# Side-chain changes in a minibinder against a Sphingomonas cupin

The target is a Cupin 2 conserved barrel domain-containing protein from Sphingomonas.

Target sequence: MRFKPLKSCVMAASAALALAPMTGIASAEPAPGHGRIHAFRLFTGPDGNSHVEEGSVTPGVPSAVERIHFKTTAPHSRFDWHNDPEPQYVLTLAGTLKFVTRTGESFTLRPGDVLVAEDHTGTGHAWTMLGDQPWNRAYVVLAKGAKTSFVADPHR

Starting minibinder, 77 residues: SLEKEKKRLLIQYEQAKNAIKNGKDSVTDSEYEEAKGYLKDMKKVVKKIKKDPENLEELLDELEELIKDFLRVMVGA

Modelled complex:
Amino acid sequence: MRFKPLKSCVMAASAALALAPMTGIASAEPAPGHGRIHAFRLFTGPDGNSHVEEGSVTPGVPSAVERIHFKTTAPHSRFDWHNDPEPQYVLTLAGTLKFVTRTGESFTLRPGDVLVAEDHTGTGHAWTMLGDQPWNRAYVVLAKGAKTSFVADPHR
Amino acid sequence: SLEKEKKRLLIQYEQAKNAIKNGKDSVTDSEYEEAKGYLKDMKKVVKKIKKDPENLEELLDELEELIKDFLRVMVGA
Repeated sequence: MRFKPLKSCVMAASAALALAPMTGIASAEPAPGHGRIHAFRLFTGPDGNSHVEEGSVTPGVPSAVERIHFKTTAPHSRFDWHNDPEPQYVLTLAGTLKFVTRTGESFTLRPGDVLVAEDHTGTGHAWTMLGDQPWNRAYVVLAKGAKTSFVADPHR
Repeated sequence: SLEKEKKRLLIQYEQAKNAIKNGKDSVTDSEYEEAKGYLKDMKKVVKKIKKDPENLEELLDELEELIKDFLRVMVGA
């Protein structure tokens, strides 16, 4: 016979018991990276070279934007040394790339990562596409004077 | 200073010249032709900058905008 959890409704009253421990459990252990938007920041340091910070962008913090536009690049592409033309978020929807700086710093940009592109001067960066997927991305160009919500990881 | 800005933008112009040679295969034919157009316009502005820059600030603003247009078309970032 299917149990009549009618007593479960009564047990739901006493299940406040189970809910309290489960509530504590559910709220106590956010998974690593849960609620994180993984990001890298490229910027020009005082030495005139591009440098890399790894971190995240803070959800729920608006930025004023000038425009958004999309681009795709065929697989197996690379691009030589250049600067970022504008302060922008780069939202990677598909594709995997390795970025390098003249200082030997590097990082791998993957689908779901955000790049905060701020190395407008100096020696710049280069990139090479990895794997067989195109690089599909959006550029969110910041309005003049606007700031990102990027926060560097404390270990970088 | 305008002289520091001039130096910076001329370096970026030289970077654009080099980058287009190696980036041809990463863009469509239409994008490549557009980028070549921007580079051609940059060359004209740079020639003026090197001659007699009574309006240097205006020319540097024009050069900077052309460099941005080139990068948007070739890479975006």

The site combines target strands, carrying Lys71, Gln88, Val90, Trp127 and Tyr139, with loops around Phe79 to Glu86 and His120 to His125. The binder's first helix lies against the loops, its second offers Glu31 to target Lys71, and its third ends in a short tail that reaches the strands.

Every structure and outcome here is computed, with nothing measured in a lab. Each variant is compared with its parent, the best design so far.

## Alanine 77 to valine

With valine as its last residue, the binder ranks higher. Alanine packs only against target Tyr139, while valine also reaches Asp84, Val90 and Trp135. Its branched side chain probably fills this largely hydrophobic pocket better. This variant becomes the parent.

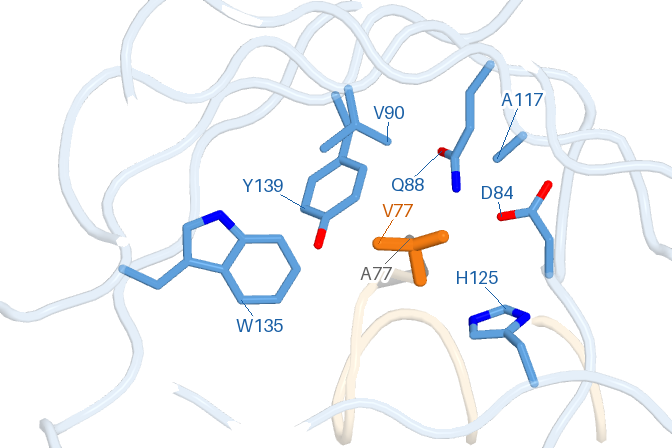
Alanine 77 to valine, with the old side chain gray, the new one orange and target residues, including Val90, Trp135 and Tyr139, blue. Only one of the repeated predictions is pictured each time, with dashes for its possible hydrogen bonds; the description keeps to bonds found in a majority of the models.

## Glycine 76 to leucine

Leucine here ranks lower. It keeps glycine's backbone hydrogen bond to target Gln88 and adds packing against His69 and Tyr139. However, binder Val77 trades backbone bonds to target His125 and Tyr139 for one to Trp127, suggesting that leucine shifts the tail.

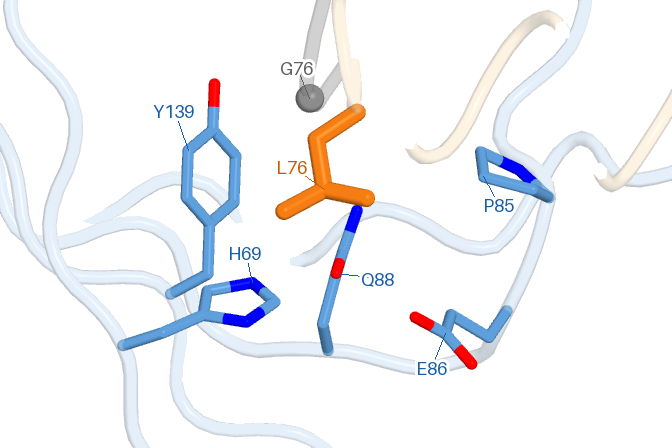
Glycine 76 to leucine, beside target His69, Gln88 and Tyr139.

## Valine 75 to proline

The modelled interface deteriorates with proline. Valine, at the end of the third helix, nestles among target Phe79, His82 and Trp127. Proline loses His82, and binder Gly76 loses its bond to target Gln88, perhaps because the rigid ring redirects the backbone.

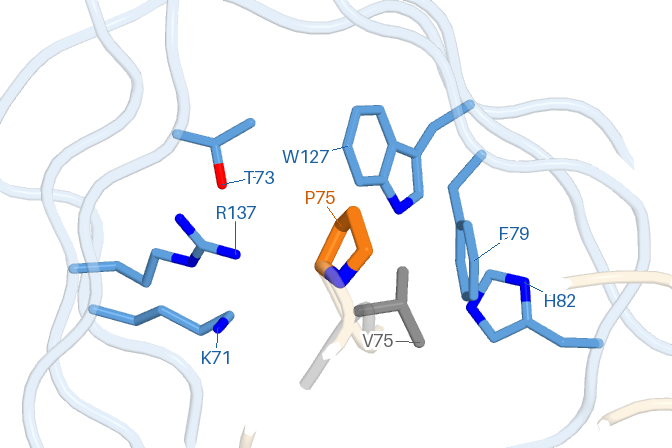
Valine 75 to proline, among target Phe79, His82 and Trp127.

## Lysine 68 to phenylalanine and glycine 76 to phenylalanine

This pair ranks far lower. In the parent, Lys68 rests against target Pro85 and Gly76 bonds to target Gln88. The variant cannot be placed reliably, so contacts cannot show which ring is responsible.

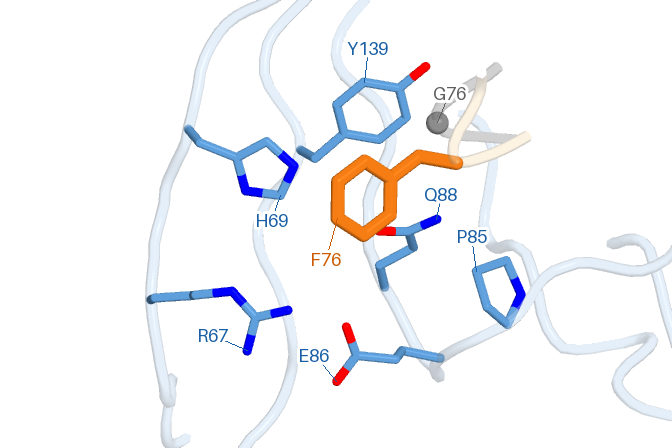
Glycine 76 to phenylalanine, with target His69, Gln88 and Tyr139.

## Glycine 23 to leucine and arginine 72 to lysine

Together, these changes leave the ranking about level. Binder Leu23 gains packing against target Phe79 as binder Met74 loses it, a possible trade-off. Lysine, like arginine, forms a salt bridge with target Glu86 while sitting near the positive Arg67. Neither change is kept.

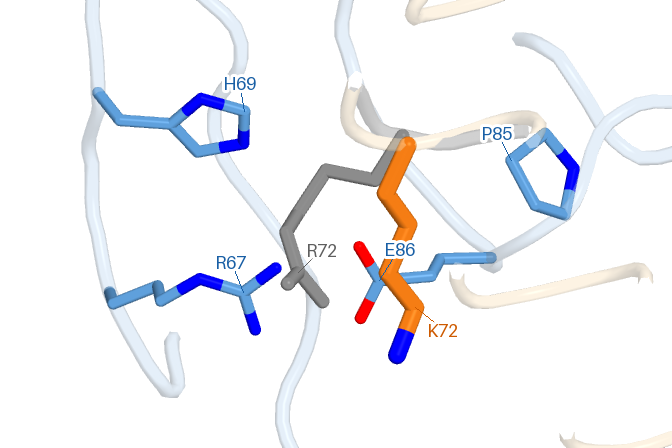
Arginine 72 to lysine, near target Arg67 and Glu86.

## Arginine 8 to lysine and glutamate 31 to arginine

The modelled interface deteriorates sharply with this pair, leaving no dependable pose. The parent's Arg8 touches target Thr121, and its Glu31 pairs with target Lys71. Reversing that charge could turn attraction into repulsion, but neither change is tested alone.

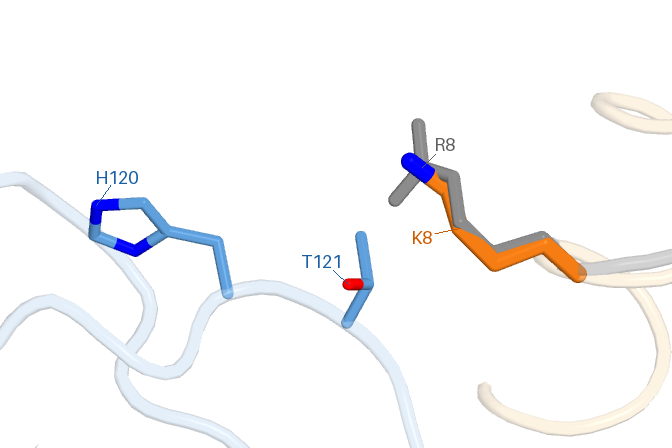
Arginine 8 to lysine, laid onto the parent's pose beside target His120 and Thr121.

## Serine 26 to asparagine

Asparagine makes little difference to the ranking. Serine only grazes the target, whereas asparagine hydrogen-bonds to target Ser77 and the Arg78 backbone. These bonds may simply replace ones to water. The parent stays.

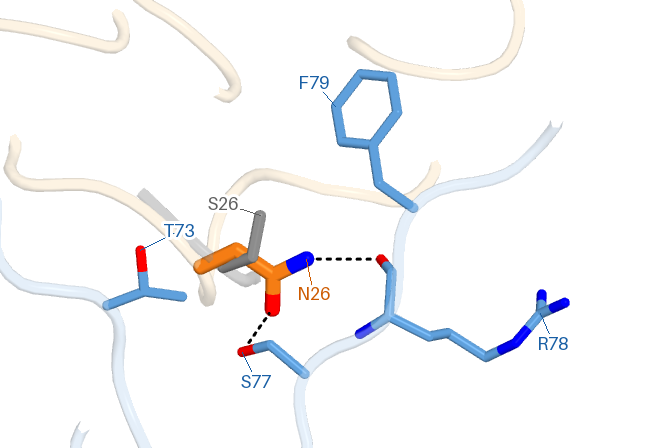
Serine 26 to asparagine, beside target Ser77 and Arg78.

## Valine 75 to tryptophan

The tryptophan variant ranks lower. Its large ring keeps target Phe79 and Trp127 and reaches Thr73, but gives up His82. Binder Val77 also loses backbone bonds to target His125 and Tyr139, as though the bulk displaces the tail.

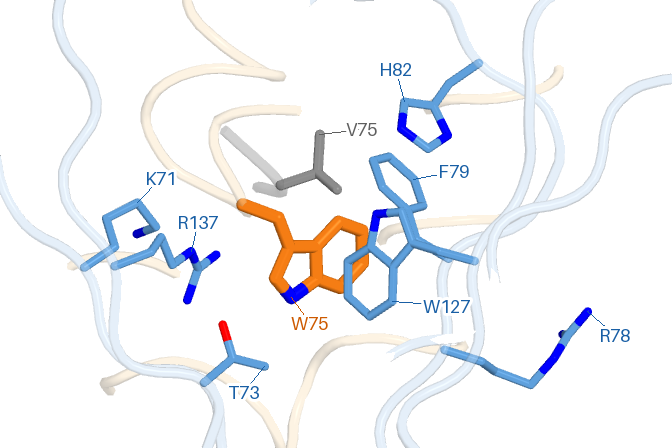
Valine 75 to tryptophan, with target Thr73, Phe79, His82 and Trp127.

## Glycine 76 to asparagine and valine 77 to asparagine

With two asparagines in the tail, the design ranks lower. Asn76 bonds to target His69 and Gln88, but binder Asn77 abandons valine's contacts for a backbone bond to target Lys71. A polar amide plausibly suits the pocket poorly, though the two effects are not separated.

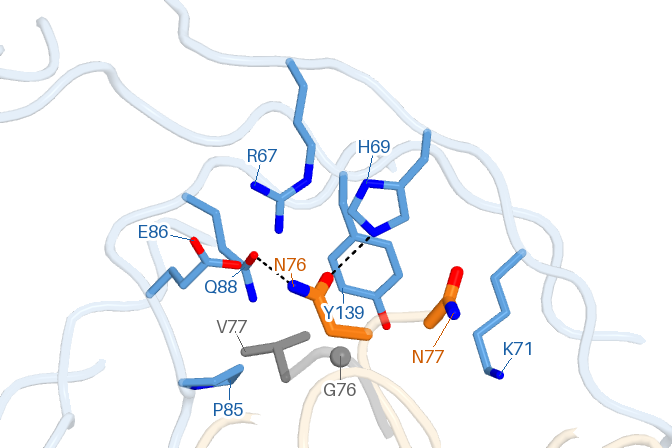
Glycine 76 and valine 77 to asparagine, with the parent laid onto the new pose near target His69, Lys71 and Gln88.

## Arginine 8 to threonine and lysine 68 to serine

These shorter side chains rank about the same as the parent and are not kept. Thr8 lacks arginine's contact with target Thr121, while binder Ser68 replaces packing against target Pro85 with a bond to its backbone. Neither long, positive side chain appears essential.

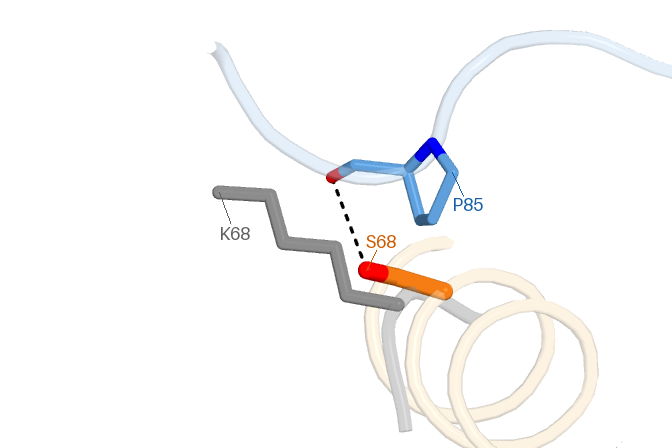
Lysine 68 to serine, beside target Pro85.

## Glycine 76 to histidine

Histidine lowers the ranking. Like leucine, it adds packing against target His69 and Tyr139, while binder Val77 loses its backbone bonds to target His125 and Tyr139. The shared pattern suggests a problem of shape.

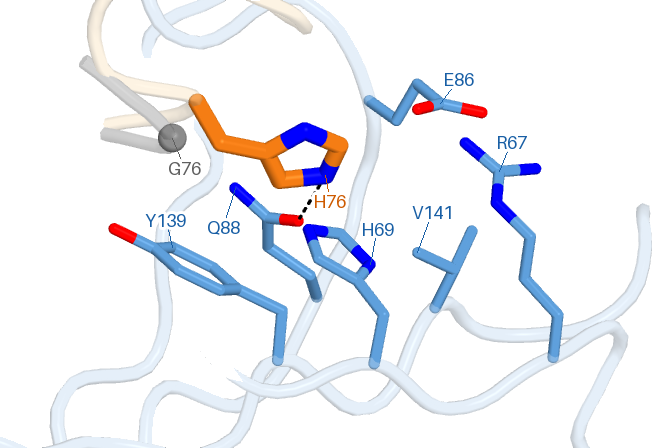
Glycine 76 to histidine, near target His69, Gln88 and Tyr139.

## Valine 75 to proline and valine 77 to alanine

Replacing both valines makes the modelled interface deteriorate. Pro75 again misses target His82, and binder Ala77 stays in the pocket but no longer touches target Asp84. Both residues have already ranked below valine in single comparisons.

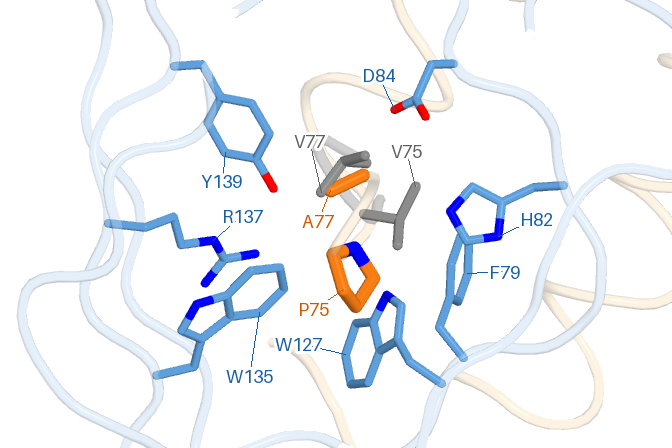
Valine 75 to proline and valine 77 to alanine, with target Phe79, His82, Asp84 and Tyr139.

## Serine 26 to glutamine and glycine 76 to leucine

This combination ranks lower. Gln26 gains a bond to the backbone of target Arg78, but binder Val77 again loses its bonds to target His125 and Tyr139. Leucine does that by itself, making it the likelier cause.

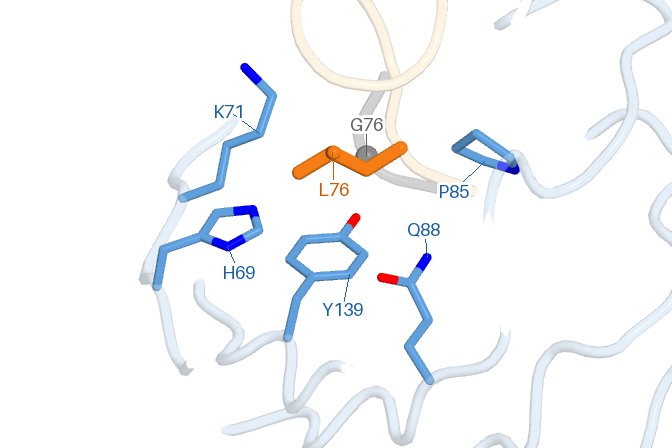
Glycine 76 to leucine, with target His69, Lys71 and Tyr139.

## Arginine 8 to glutamate

Glutamate ranks far higher. This first-helix position still packs against target Thr121 and now also hydrogen-bonds to the Gly122 backbone. A carboxylate can accept a bond from a backbone NH, which arginine's side chain cannot, and this may anchor the helix. Glu8 joins Val77 in the parent.

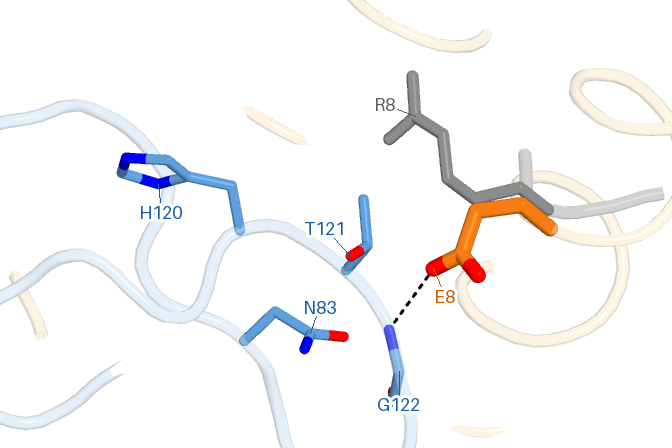
Arginine 8 to glutamate, beside target Thr121 and Gly122.

## Alanine 19 to tyrosine and serine 26 to tyrosine

Two tyrosines send the ranking far lower. Tyr19 keeps alanine's contact with target Phe79 and bonds to the Asp80 backbone, while binder Tyr26 leans on target Ser77. But binder Glu8 and Gln12 lose their hold on target His120 to Gly122, so the added bulk may lever the first helix away.

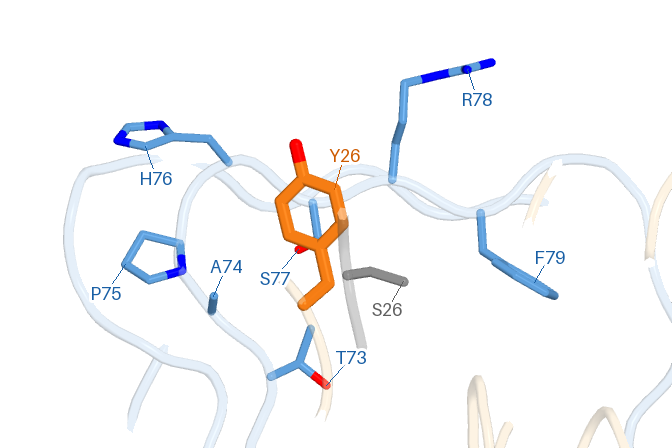
Serine 26 to tyrosine, near target Ser77, Arg78 and Phe79.

## Glutamine 15 to methionine and glycine 76 to asparagine

The modelled interface improves with this pair. Where glutamine only brushes the target, the flexible, nonpolar methionine packs against target Trp81 and His82. Binder Asn76 hydrogen-bonds to target His69 and Gln88 and touches Pro85 and Tyr139, with binder Val77 still in its pocket. Either change could drive the gain, and both pass into the parent.

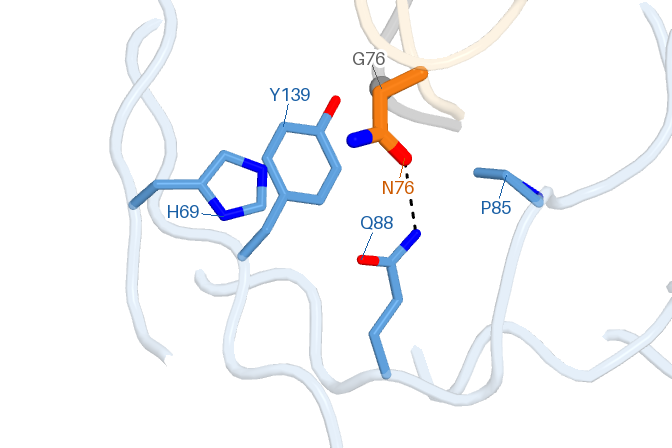
Glycine 76 to asparagine, among target His69, Pro85, Gln88 and Tyr139.

## Valine 75 to phenylalanine and valine 77 to alanine

This variant ranks lower. Phe75 loses valine's packing against target His82, and binder Ala77 gives up target Asp84, Val90, Phe99 and Ala117. One side chain is probably too large and the other too small.

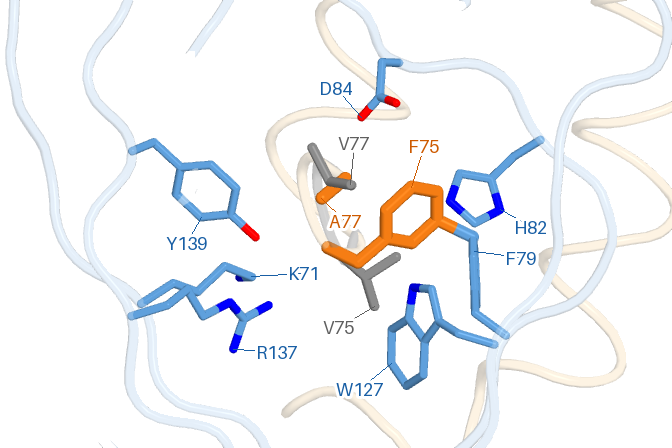
Valine 75 to phenylalanine and valine 77 to alanine, with target Phe79, His82, Trp127 and Tyr139.

## Methionine 74 to tryptophan

With tryptophan at this third-helix position, the modelled interface deteriorates greatly. Both residues pack against target Phe79 and bond through their backbone to target Lys71, so the contacts leave the drop unexplained.

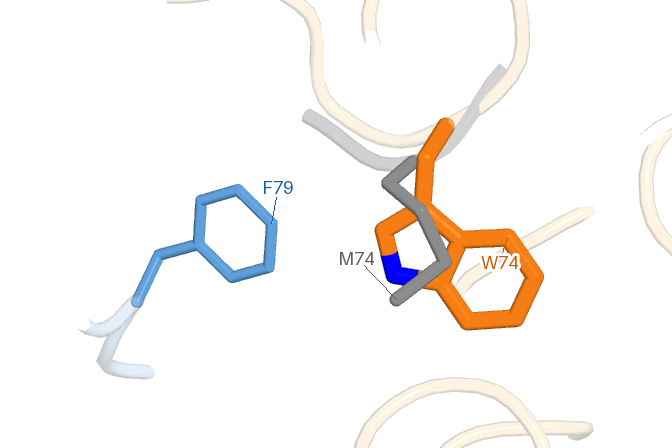
Methionine 74 to tryptophan, beside target Phe79.

## What this target wants from a binder

The best design carries Glu8, Met15, Asn76 and Val77. It ranks far higher than the start, with a confidently predicted interface.

Final sequence: SLEKEKKELLIQYEMAKNAIKNGKDSVTDSEYEEAKGYLKDMKKVVKKIKKDPENLEELLDELEELIKDFLRVMVNV

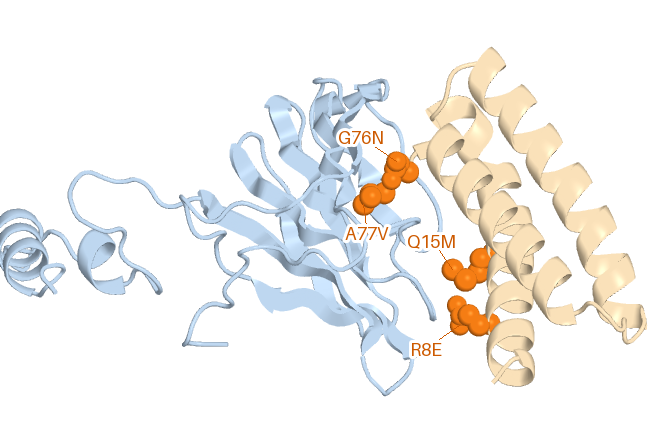
The final complex, with the target pale blue, the binder pale orange and side chains that differ from the start as orange spheres.

The predictions favor a closely fitted binder tail, with compact, branched hydrophobic side chains at 75 and 77. Val75 sits among target Phe79, His82 and Trp127, and Val77 fills the pocket around target Val90 and Tyr139. Between them, glycine or a small polar asparagine is preferred, though asparagine's gain is seen only alongside Met15.

On the binder's first helix, they favor glutamate at 8 to bond with the target's Gly122 backbone, and possibly a flexible nonpolar residue at 15 against target Trp81 and His82. Elsewhere on the binder, they support keeping Met74 and, less certainly, the acidic Glu31.

They disfavor proline or aromatic rings at binder position 75, leucine or histidine at 76, alanine at 77 and tryptophan at 74. Paired tyrosines at 19 and 26, or phenylalanines at 68 and 76, also fare poorly. Extra contacts seem worth little when they unsettle the tail or the first helix.